A minibinder for cellular retinoic acid-binding protein 1

An arginine on one strand of the target, bovine cellular retinoic acid-binding protein 1, stood out as a positive charge beside the many nonpolar side chains of the site. An 87-residue minibinder was varied against this site, with each mutant built on the running best and compared with it. All structures and outcomes here were predicted by a structural model, and none was verified by experiment.

Target sequence: PNFAGTWKMRSSENFDELLKALGVNAMLRKVAVAAASKPHVEIRQDGDQFYIKTSTTVRTTEINFKVGEGFEEETVDGRKCRSLPTWENENKIHCTQTLLEGDGPKTYWTRELANDELILTFGADDVVCTRIYVRE

Starting binder: PNFKSERAQRHFDRIKEKLKPYVDEEELEDYAYLVARGIRINLELRAGFEFVSFSFSSEEEMEEFLDSLSDEEFNEALDEVLEILFN

Here is the predicted structure of the unmutated complex.
């Protein structure tokens, strides 16, 4: 599968419900939903090795991982976790997350290629937020 | 709170001042803490969604965050957050 390229967010659904499942205060959720931007995403891929850079006009974040090997990152609500990405099928990565400290809802993400779109999901327990990216 | 940073204290006091039309005096400090968290959320999500911090782990962390912002950056974010919350 070819995840590599530059991607632009087209849509984001259910972000408010995801944050609610994560226990985020209602006023703060209102700020978060209104502030959510449509970042550009650059993906570089060499086999199972991934580099993903997410950027807006004000900030850039980066992760590096190899599918099958754990790495450290943050959950969508900013808590430190150990992530373990695996191939769910030839076009979809499923990543389980375990909090390094404390307790909270079970989180995960997926990244999937389908119909020339990049589909990103964030899950918290049984609630899922879906973001669709298209090639630039 | 009593911050050591003059800039952080000025920013926090400005949040309380701007909240006066919307909340009772006895609630100003609690809402100011919430708005300070909202300011960081606003700035972080405009930067990207890969991580979003919804709380400060301590008042010291909040002080460092507030101290890091110029008056222009702070006032712009504060105005946006208040618009979202109350208008």
């Amino acid at each position: 599968p070819n995840f590599a390229g530059t991607w632009k967010m087209r849509s984001s659904e259910n972000f408010d419900e995801l944050l609610k499942a994560l226990g985020v205060n209602a006023m703060l959720r209102k700020v978060a939903v209104a502030a959510a931007s449509k970042p550009h995403v650059e993906i570089r891929q060499d086999g199972d090795q991934f580099y993903i850079k997410t950027s807006t006009t004000v900030r850039t974040t980066e992760i590096n991982f190899k599918v099958g090997e754990g790495f450290e990152e943050e959950t969508v609500d900013g808590r430190k976790c150990r992530s373990l990405p695996t191939w769910e099928n030839e076009n979809k990565i499923h990543c389980t997350q375990t909090l390094l400290e404390g307790d909270g809802p079970k989180t995960y993400w997926t990244r999937e290629l389908a119909n020339d779109e990049l589909i990103l999901t964030f899950g918290a327990d049984d609630v899922v937020c879906t973001r669709i990216y298209v090639r630039e | 709170p009593n911050f050591k940073s003059e800039r952080a204290q000025r920013h926090f006091d400005r949040i309380k001042e701007k909240l006066k039309p919307y909340v009772d005096e006895e609630e100003l400090e609690d809402y100011a803490y919430l708005v300070a968290r909202g300011i960081r959320i606003n700035l972080e999500l405009r930067a990207g969604f890969e991580f979003v911090s919804f709380s400060f782990s301590s008042e010291e962390e909040m002080e460092e965050f507030l101290d890091s912002l110029s008056d222009e950056e702070f006032n712009e974010a504060l105005d946006e957050v208040l618009e979202i919350l109350f208008n």

At the start, the binder's second and fourth helices lay against the target's helical surface around Met27, Leu28 and Val31. A binder loop reached toward the target's strands, where its Glu50 paired with that arginine, Arg111. Below, swapped residues always belong to the binder, and the residues they touch to the target.

The first mutant combined Leu45Gln, Ala47Gln and Leu85Trp. In the second helix, Leu45 had touched the target's Phe15, Ala32, Ala35 and Ser37, and Ala47 its Thr56 and Arg59. In the fourth, Leu85 had rested on Met27 and Val31. For this binder, the swaps were predicted to hinder binding greatly, and were dropped. No reliable pose emerged, so contacts could not show which was responsible.

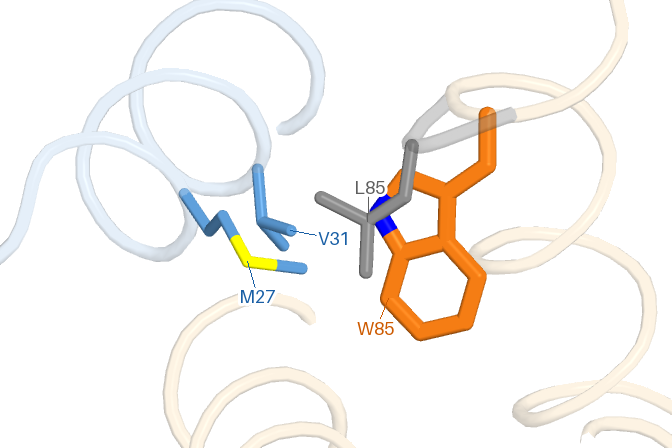
Leu85Trp laid onto the earlier pose, with the old side chain gray, the new one orange, and target Met27 and Val31 blue. These views use one predicted model apiece and draw its polar contacts as dashes; only those that persist from model to model count as bonds in the text.

Phe51Asn replaced a loop ring that had leaned on the target's Thr61 and Glu74. The modeled complex suggested essentially unchanged binding, and the starting design stayed. Asn51 hydrogen-bonded to the backbone of Glu74 and Thr75 and met Arg59 and Val76, perhaps just repaying the loss of the ring.

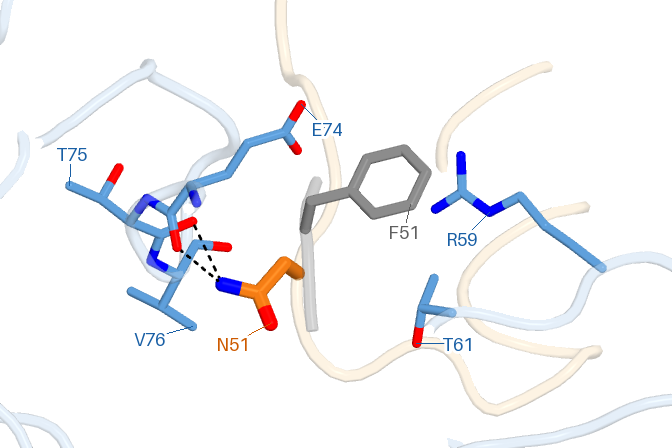
Phe51Asn among target Arg59, Thr61, Glu74, Thr75 and Val76.

Leu45Met changed the leucine lying against the target's Phe15, Ala32 and Ala35. The bottom line was improved predicted binding, and this became the running best. Methionine kept those contacts and added Ala36, so its longer, flexible chain probably filled this nonpolar hollow more completely.

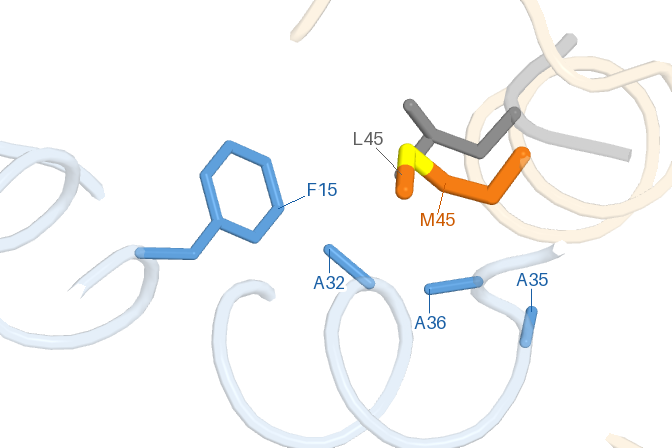
Leu45Met with target Phe15, Ala32, Ala35 and Ala36.

Phe54Leu shrank a loop residue nestled among the target's Leu19, Val24, Ala32 and Asp77. There was reason to expect weaker binding, and Phe54 stayed. Leucine reached only Val24 and Asp77, apparently too small to span the patch.

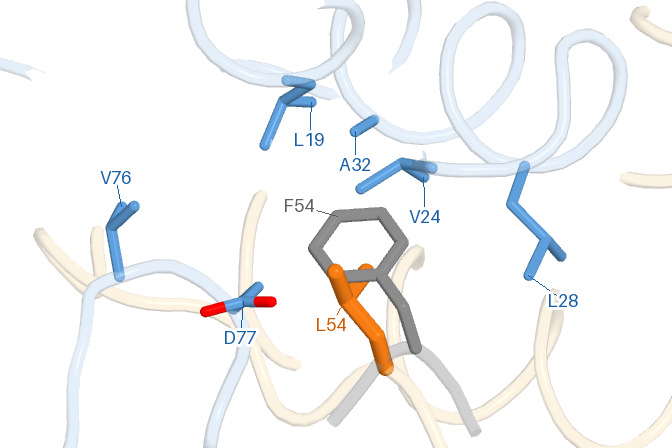
Phe54Leu with target Leu19, Val24, Ala32 and Asp77.

Ile41Val, Asn42Leu and Arg46Gln came together in the second helix. Ile41 had touched the target's Leu28, Val31 and Ala32, Asn42 had grazed Val31 and Ala35, and the Arg46 backbone had bonded to Ala35 and Ser37. The trio was predicted to help binding and was carried forward. Leu42 settled onto Val31 and Ala35, while Val41 gave up Leu28 and Gln46 kept only the Ser37 bond. Leucine plausibly suited that greasy surface better than an amide, but no swap was tested alone.

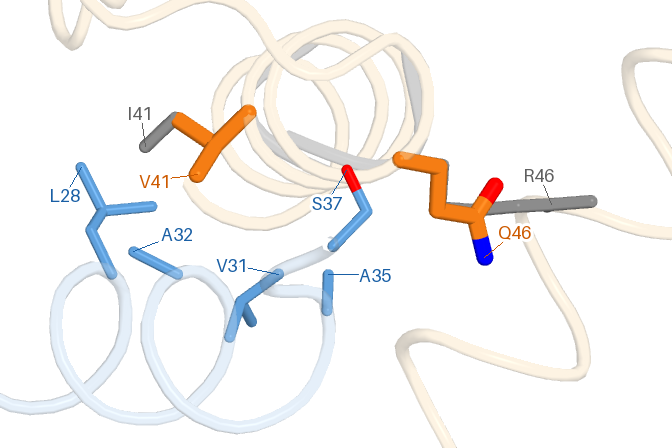
Ile41Val and Arg46Gln with target Leu28, Val31, Ala32, Ala35 and Ser37.

Phe49Asn, Phe51Tyr and Val52Pro altered the loop. Phe49 had lain on the target's Arg59 and Thr61, Phe51 on Glu74 and Val76, and Val52 had bonded backbone to backbone with Val76 and Gly78. The model suggested looser binding, and the set was discarded. Asn49 found no lasting partner, Tyr51 touched Val76 and Phe122, and Pro52 merely rested on Val76. Proline lacks an amide hydrogen, which may explain the lost backbone pairing, though any of the swaps could have contributed.

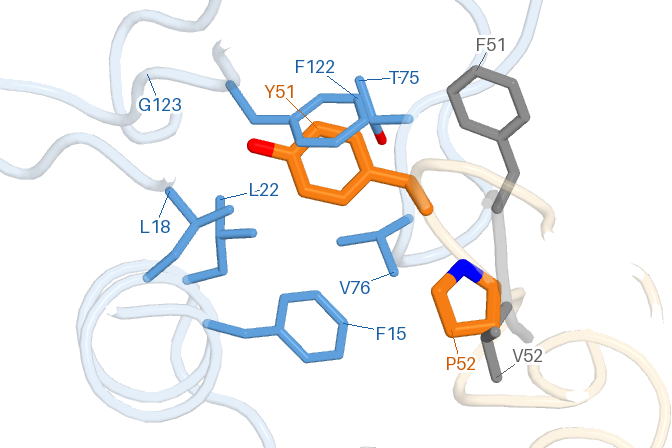
Phe51Tyr and Val52Pro near target Phe15, Thr75, Val76 and Phe122.

The next mutant joined Glu44Ala, at a helix position with no stable target contact, to Phe51Asn, whose ring had touched Glu74 and Val76. The computed verdict was improved binding, and both swaps were kept. Ala44 likewise had no partner, while Asn51 hydrogen-bonded to the backbone of Glu74 and Thr75. Since Phe51Asn had been neutral earlier, either Ala44 or the intervening helix changes may have mattered.

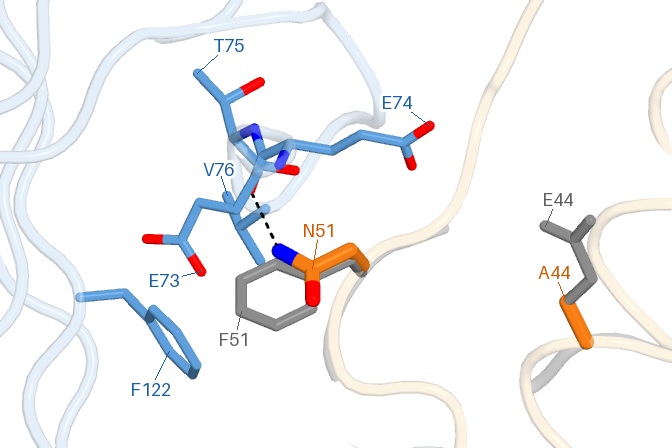
Phe51Asn and Glu44Ala with target Glu74, Thr75 and Val76.

Met45Leu and Leu85Ile changed the residues touching, respectively, the target's Phe15 hollow and its Met27 and Val31. Binding was expected to be weaker, and neither was kept. Leu45 lost Phe15 and Ala36 whereas Ile85 held its partners, which cast suspicion on position 45.

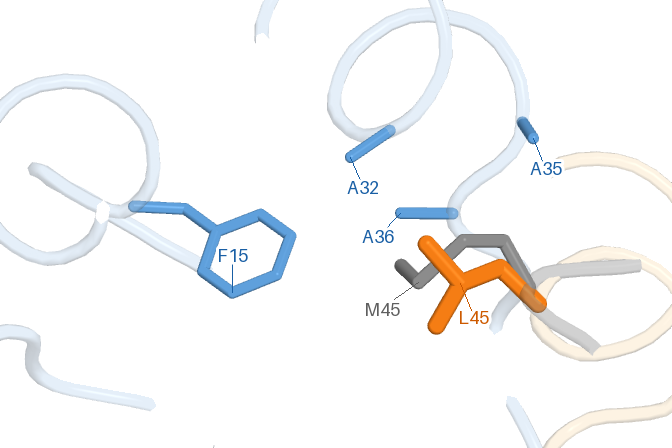
Met45Leu with target Phe15, Ala32, Ala35 and Ala36.

Leu85Ile then came alone, at the same spot against Met27 and Val31. For this binder it was predicted to be binding-neutral, and Leu85 stayed. Isoleucine preserved both contacts, although binder Phe86 slipped off Met27. By inference, the previous loss came mainly from removing Met45.

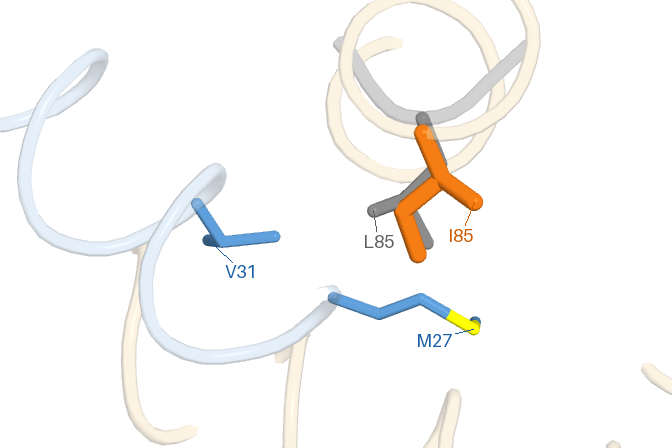
Leu85Ile against target Met27 and Val31.

Arg37Met removed a charge from a second-helix residue lying on the target's Leu28. The modeled complex suggested no real change in binding, so Arg37 remained. Methionine still covered Leu28, probably much as arginine's carbon stem had, while binder Leu34 and Phe86 lost contacts at no evident cost.

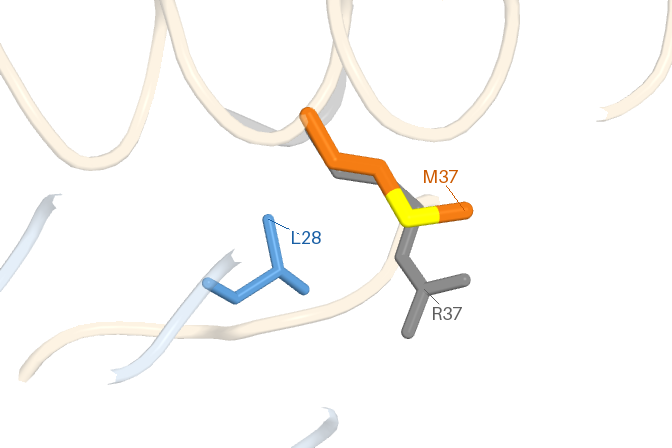
Arg37Met beside target Leu28.

Gly38Leu added a side chain where the second helix had only brushed the target's Leu28 and Val31. The upshot was far poorer predicted binding, and glycine stayed. Leu38 touched Met27, Leu28 and Val31, but binder Tyr31 lost Met27, and binder Leu34 lost both Met27 and Leu28. The bulk likely wedged the helices apart: a residue can gain contacts at its neighbors' expense.

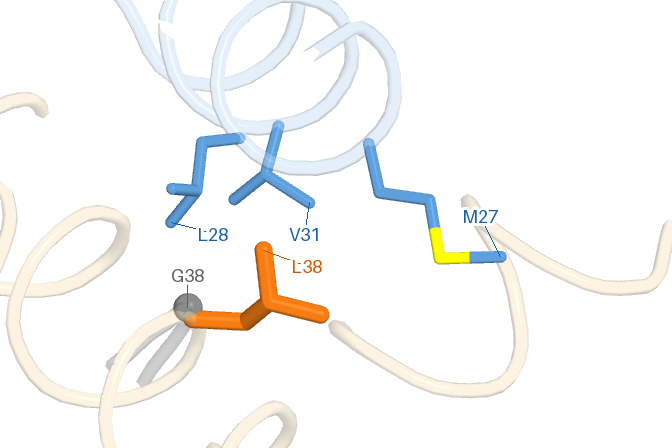
Gly38Leu with target Met27, Leu28 and Val31.

Phe49Ser removed the loop ring resting on the target's Arg59 and Thr61. There was reason to expect neither stronger nor weaker binding, and the running best stood. Serine only skimmed Arg59, implying that the ring had contributed little.

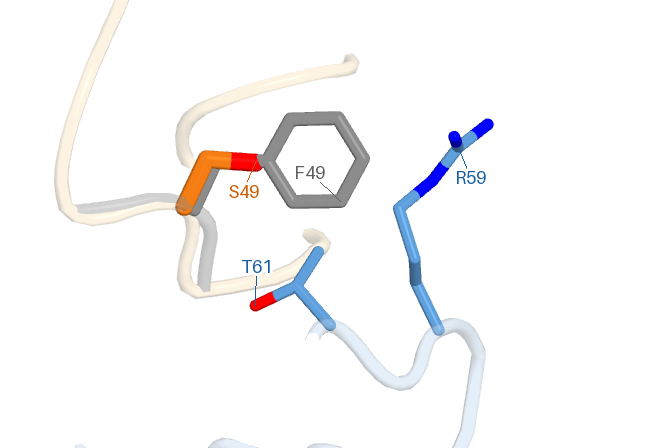
Phe49Ser near target Arg59 and Thr61.

Asn51Phe restored the original residue where asparagine had bonded to the backbone of the target's Glu74 and Thr75. It was predicted to hinder binding and was dropped. The ring touched both residues without those hydrogen bonds. Because binder Ala44 was still present, this comparison indicated that Asn51 itself was useful in this background.

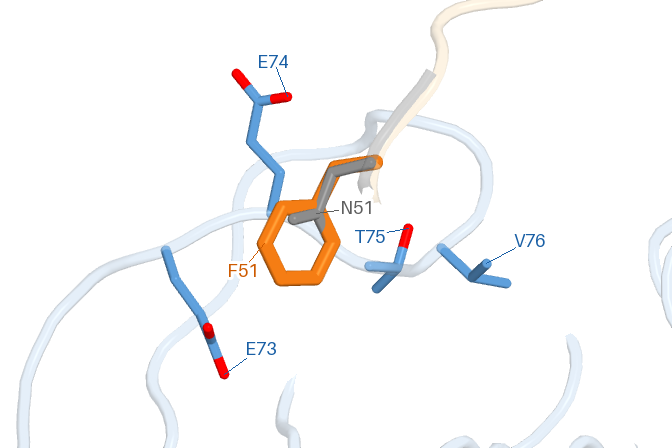
Asn51Phe with target Glu73, Glu74, Thr75 and Val76.

Ala47Glu came with Phe54Asn. Ala47 had touched the target's Val58 and bonded through its backbone to Thr56, while Phe54 had covered Leu19, Val24, Leu28, Ala32 and Asp77. The model suggested much looser binding, and both were discarded. Glu47 formed a salt bridge with Arg59 but lost Thr56, and Asn54 retained only Val24. Uncovering the nonpolar patch was a likely cost, consistent with Phe54Leu, though Glu47 may have shared the blame.

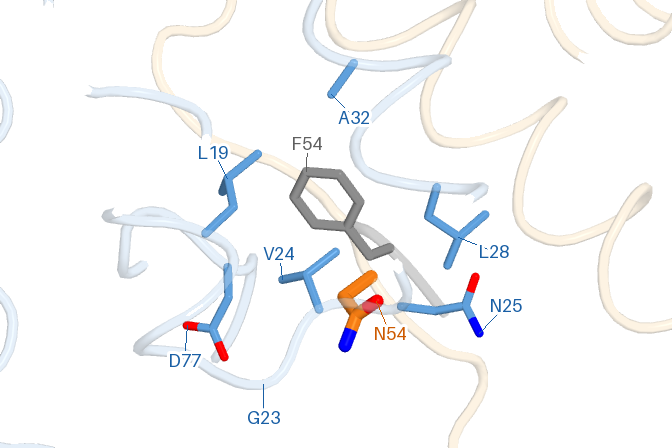
Phe54Asn among target Leu19, Val24, Leu28, Ala32 and Asp77.

Asn51Leu put a similarly sized nonpolar residue in place of the amide bonded to the target's Glu74 and Thr75. The bottom line was poorer computed binding, so Asn51 stayed. Leucine touched Glu74 and Val76 but, like phenylalanine, offered no side-chain hydrogen bonds, suggesting that polarity mattered more here than size.

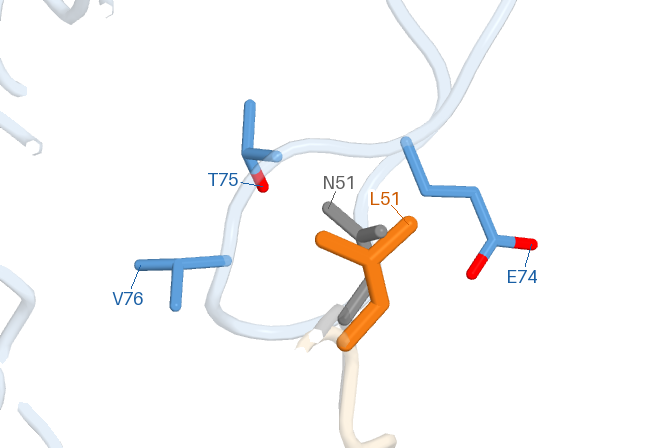
Asn51Leu with target Glu74, Thr75 and Val76.

Glu50Arg, Leu85Val and Phe86Asn were made together. Glu50 had touched the target's Thr54 and paired with Arg111, Leu85 had covered Met27 and Val31, and Phe86 had met Met27. Weaker binding was expected, and none was kept. Arg50 reached Phe122 but brought its positive charge close to Arg111, Val85 lost Val31, and Asn86 had no steady partner. Charge repulsion and thinner packing were both plausible causes.

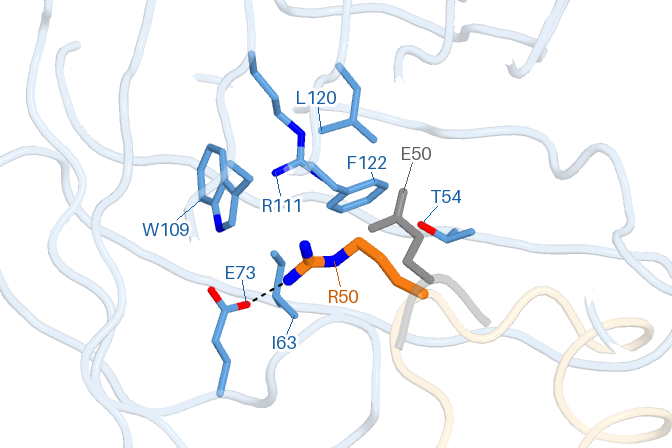
Glu50Arg near target Thr54, Arg111 and Phe122.

Another mutant carried Ala47Gln, Gly48Thr and Leu85Glu. The backbones of Ala47 and loop residue Gly48 had bonded to the target's Thr56 and Ser37, respectively, and Leu85 had lain on Met27 and Val31. The combination was predicted to hinder binding and was set aside. Both bonds vanished as Gln47 moved onto Arg59 and Thr48 grazed Thr54 and Thr61. Glu85 traded Val31 for a salt bridge with Lys30. Larger residues may have displaced the turn out of the helix, although the effects could not be separated.

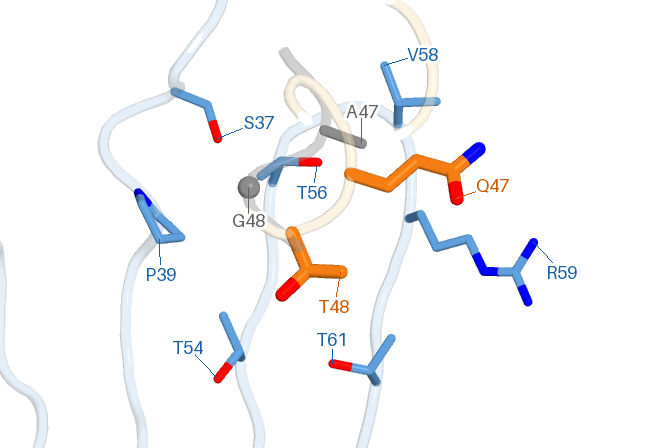
Ala47Gln and Gly48Thr with target Ser37, Thr54, Thr56, Arg59 and Thr61.

Phe49Pro changed the loop residue lying on the target's Arg59 and Thr61. The modeled complex suggested tighter binding, and the swap was kept. Pro49 sat instead against Ser37, Pro39 and Arg131, with a backbone hydrogen bond to Arg131, and binder Asn51 gained a backbone bond to Val76. Since serine had been neutral here, the benefit probably came from proline's shape and rigidity rather than simply from removing phenylalanine.

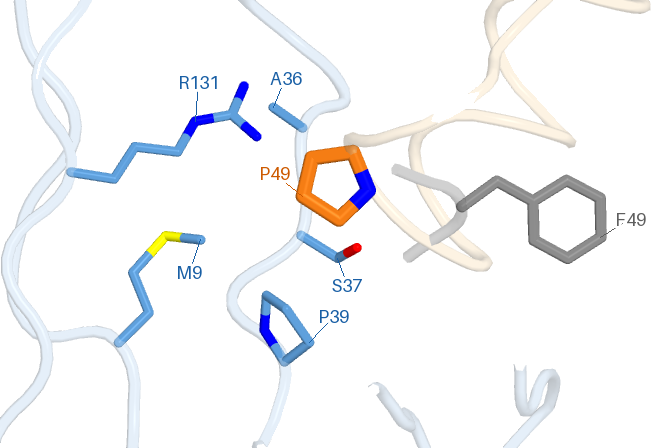
Phe49Pro, with the old binder laid onto the new pose, near target Ser37, Pro39 and Arg131.

That mutant was the best overall, carrying Ile41Val, Asn42Leu, Glu44Ala, Leu45Met, Arg46Gln, Phe49Pro and Phe51Asn. It was predicted to bind far better than the start, with a confidently modeled interface.

Final binder: PNFKSERAQRHFDRIKEKLKPYVDEEELEDYAYLVARGIRVLLAMQAGPENVSFSFSSEEEMEEFLDSLSDEEFNEALDEVLEILFN

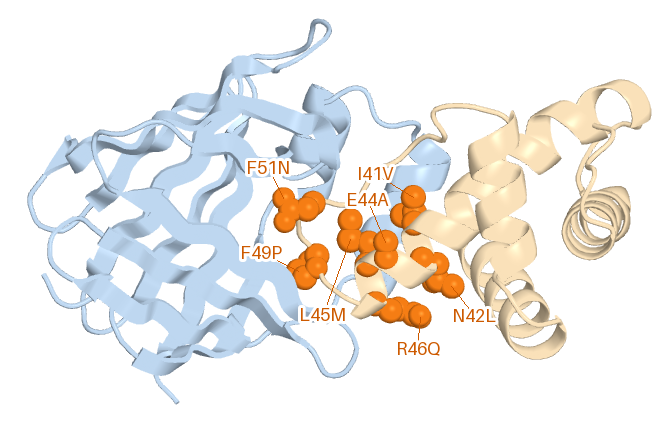
The final complex, with the target pale blue, the binder pale orange, and side chains that differ from the start as orange spheres.

Against the target's helices, the predictions favored a close-fitting nonpolar face: methionine at binder position 45 to reach Phe15 and Ala36, phenylalanine at 54 to span the patch around Leu19 and Val24, and glycine at 38 to leave room. Binder Val41, Leu42 and Gln46 were favored as a group. Position 85 accepted leucine or isoleucine, and 37 arginine or methionine.

In and around the binder's loop, they favored hydrogen bonds involving backbone, with proline at 49 and, in the later designs, asparagine at 51. Evidence from combined swaps also supported small residues at 47 and 48 and a backbone free to pair at 52. The clearest things to avoid were bulk at 38, a smaller side chain at 54, and nonpolar replacements for Asn51. A positive charge at 50, near the target's Arg111, was also suspect, although the final model no longer showed the original salt bridge. New salt bridges from positions 47 and 85 did not rescue predicted binding in mutants that had lost packing and backbone bonds.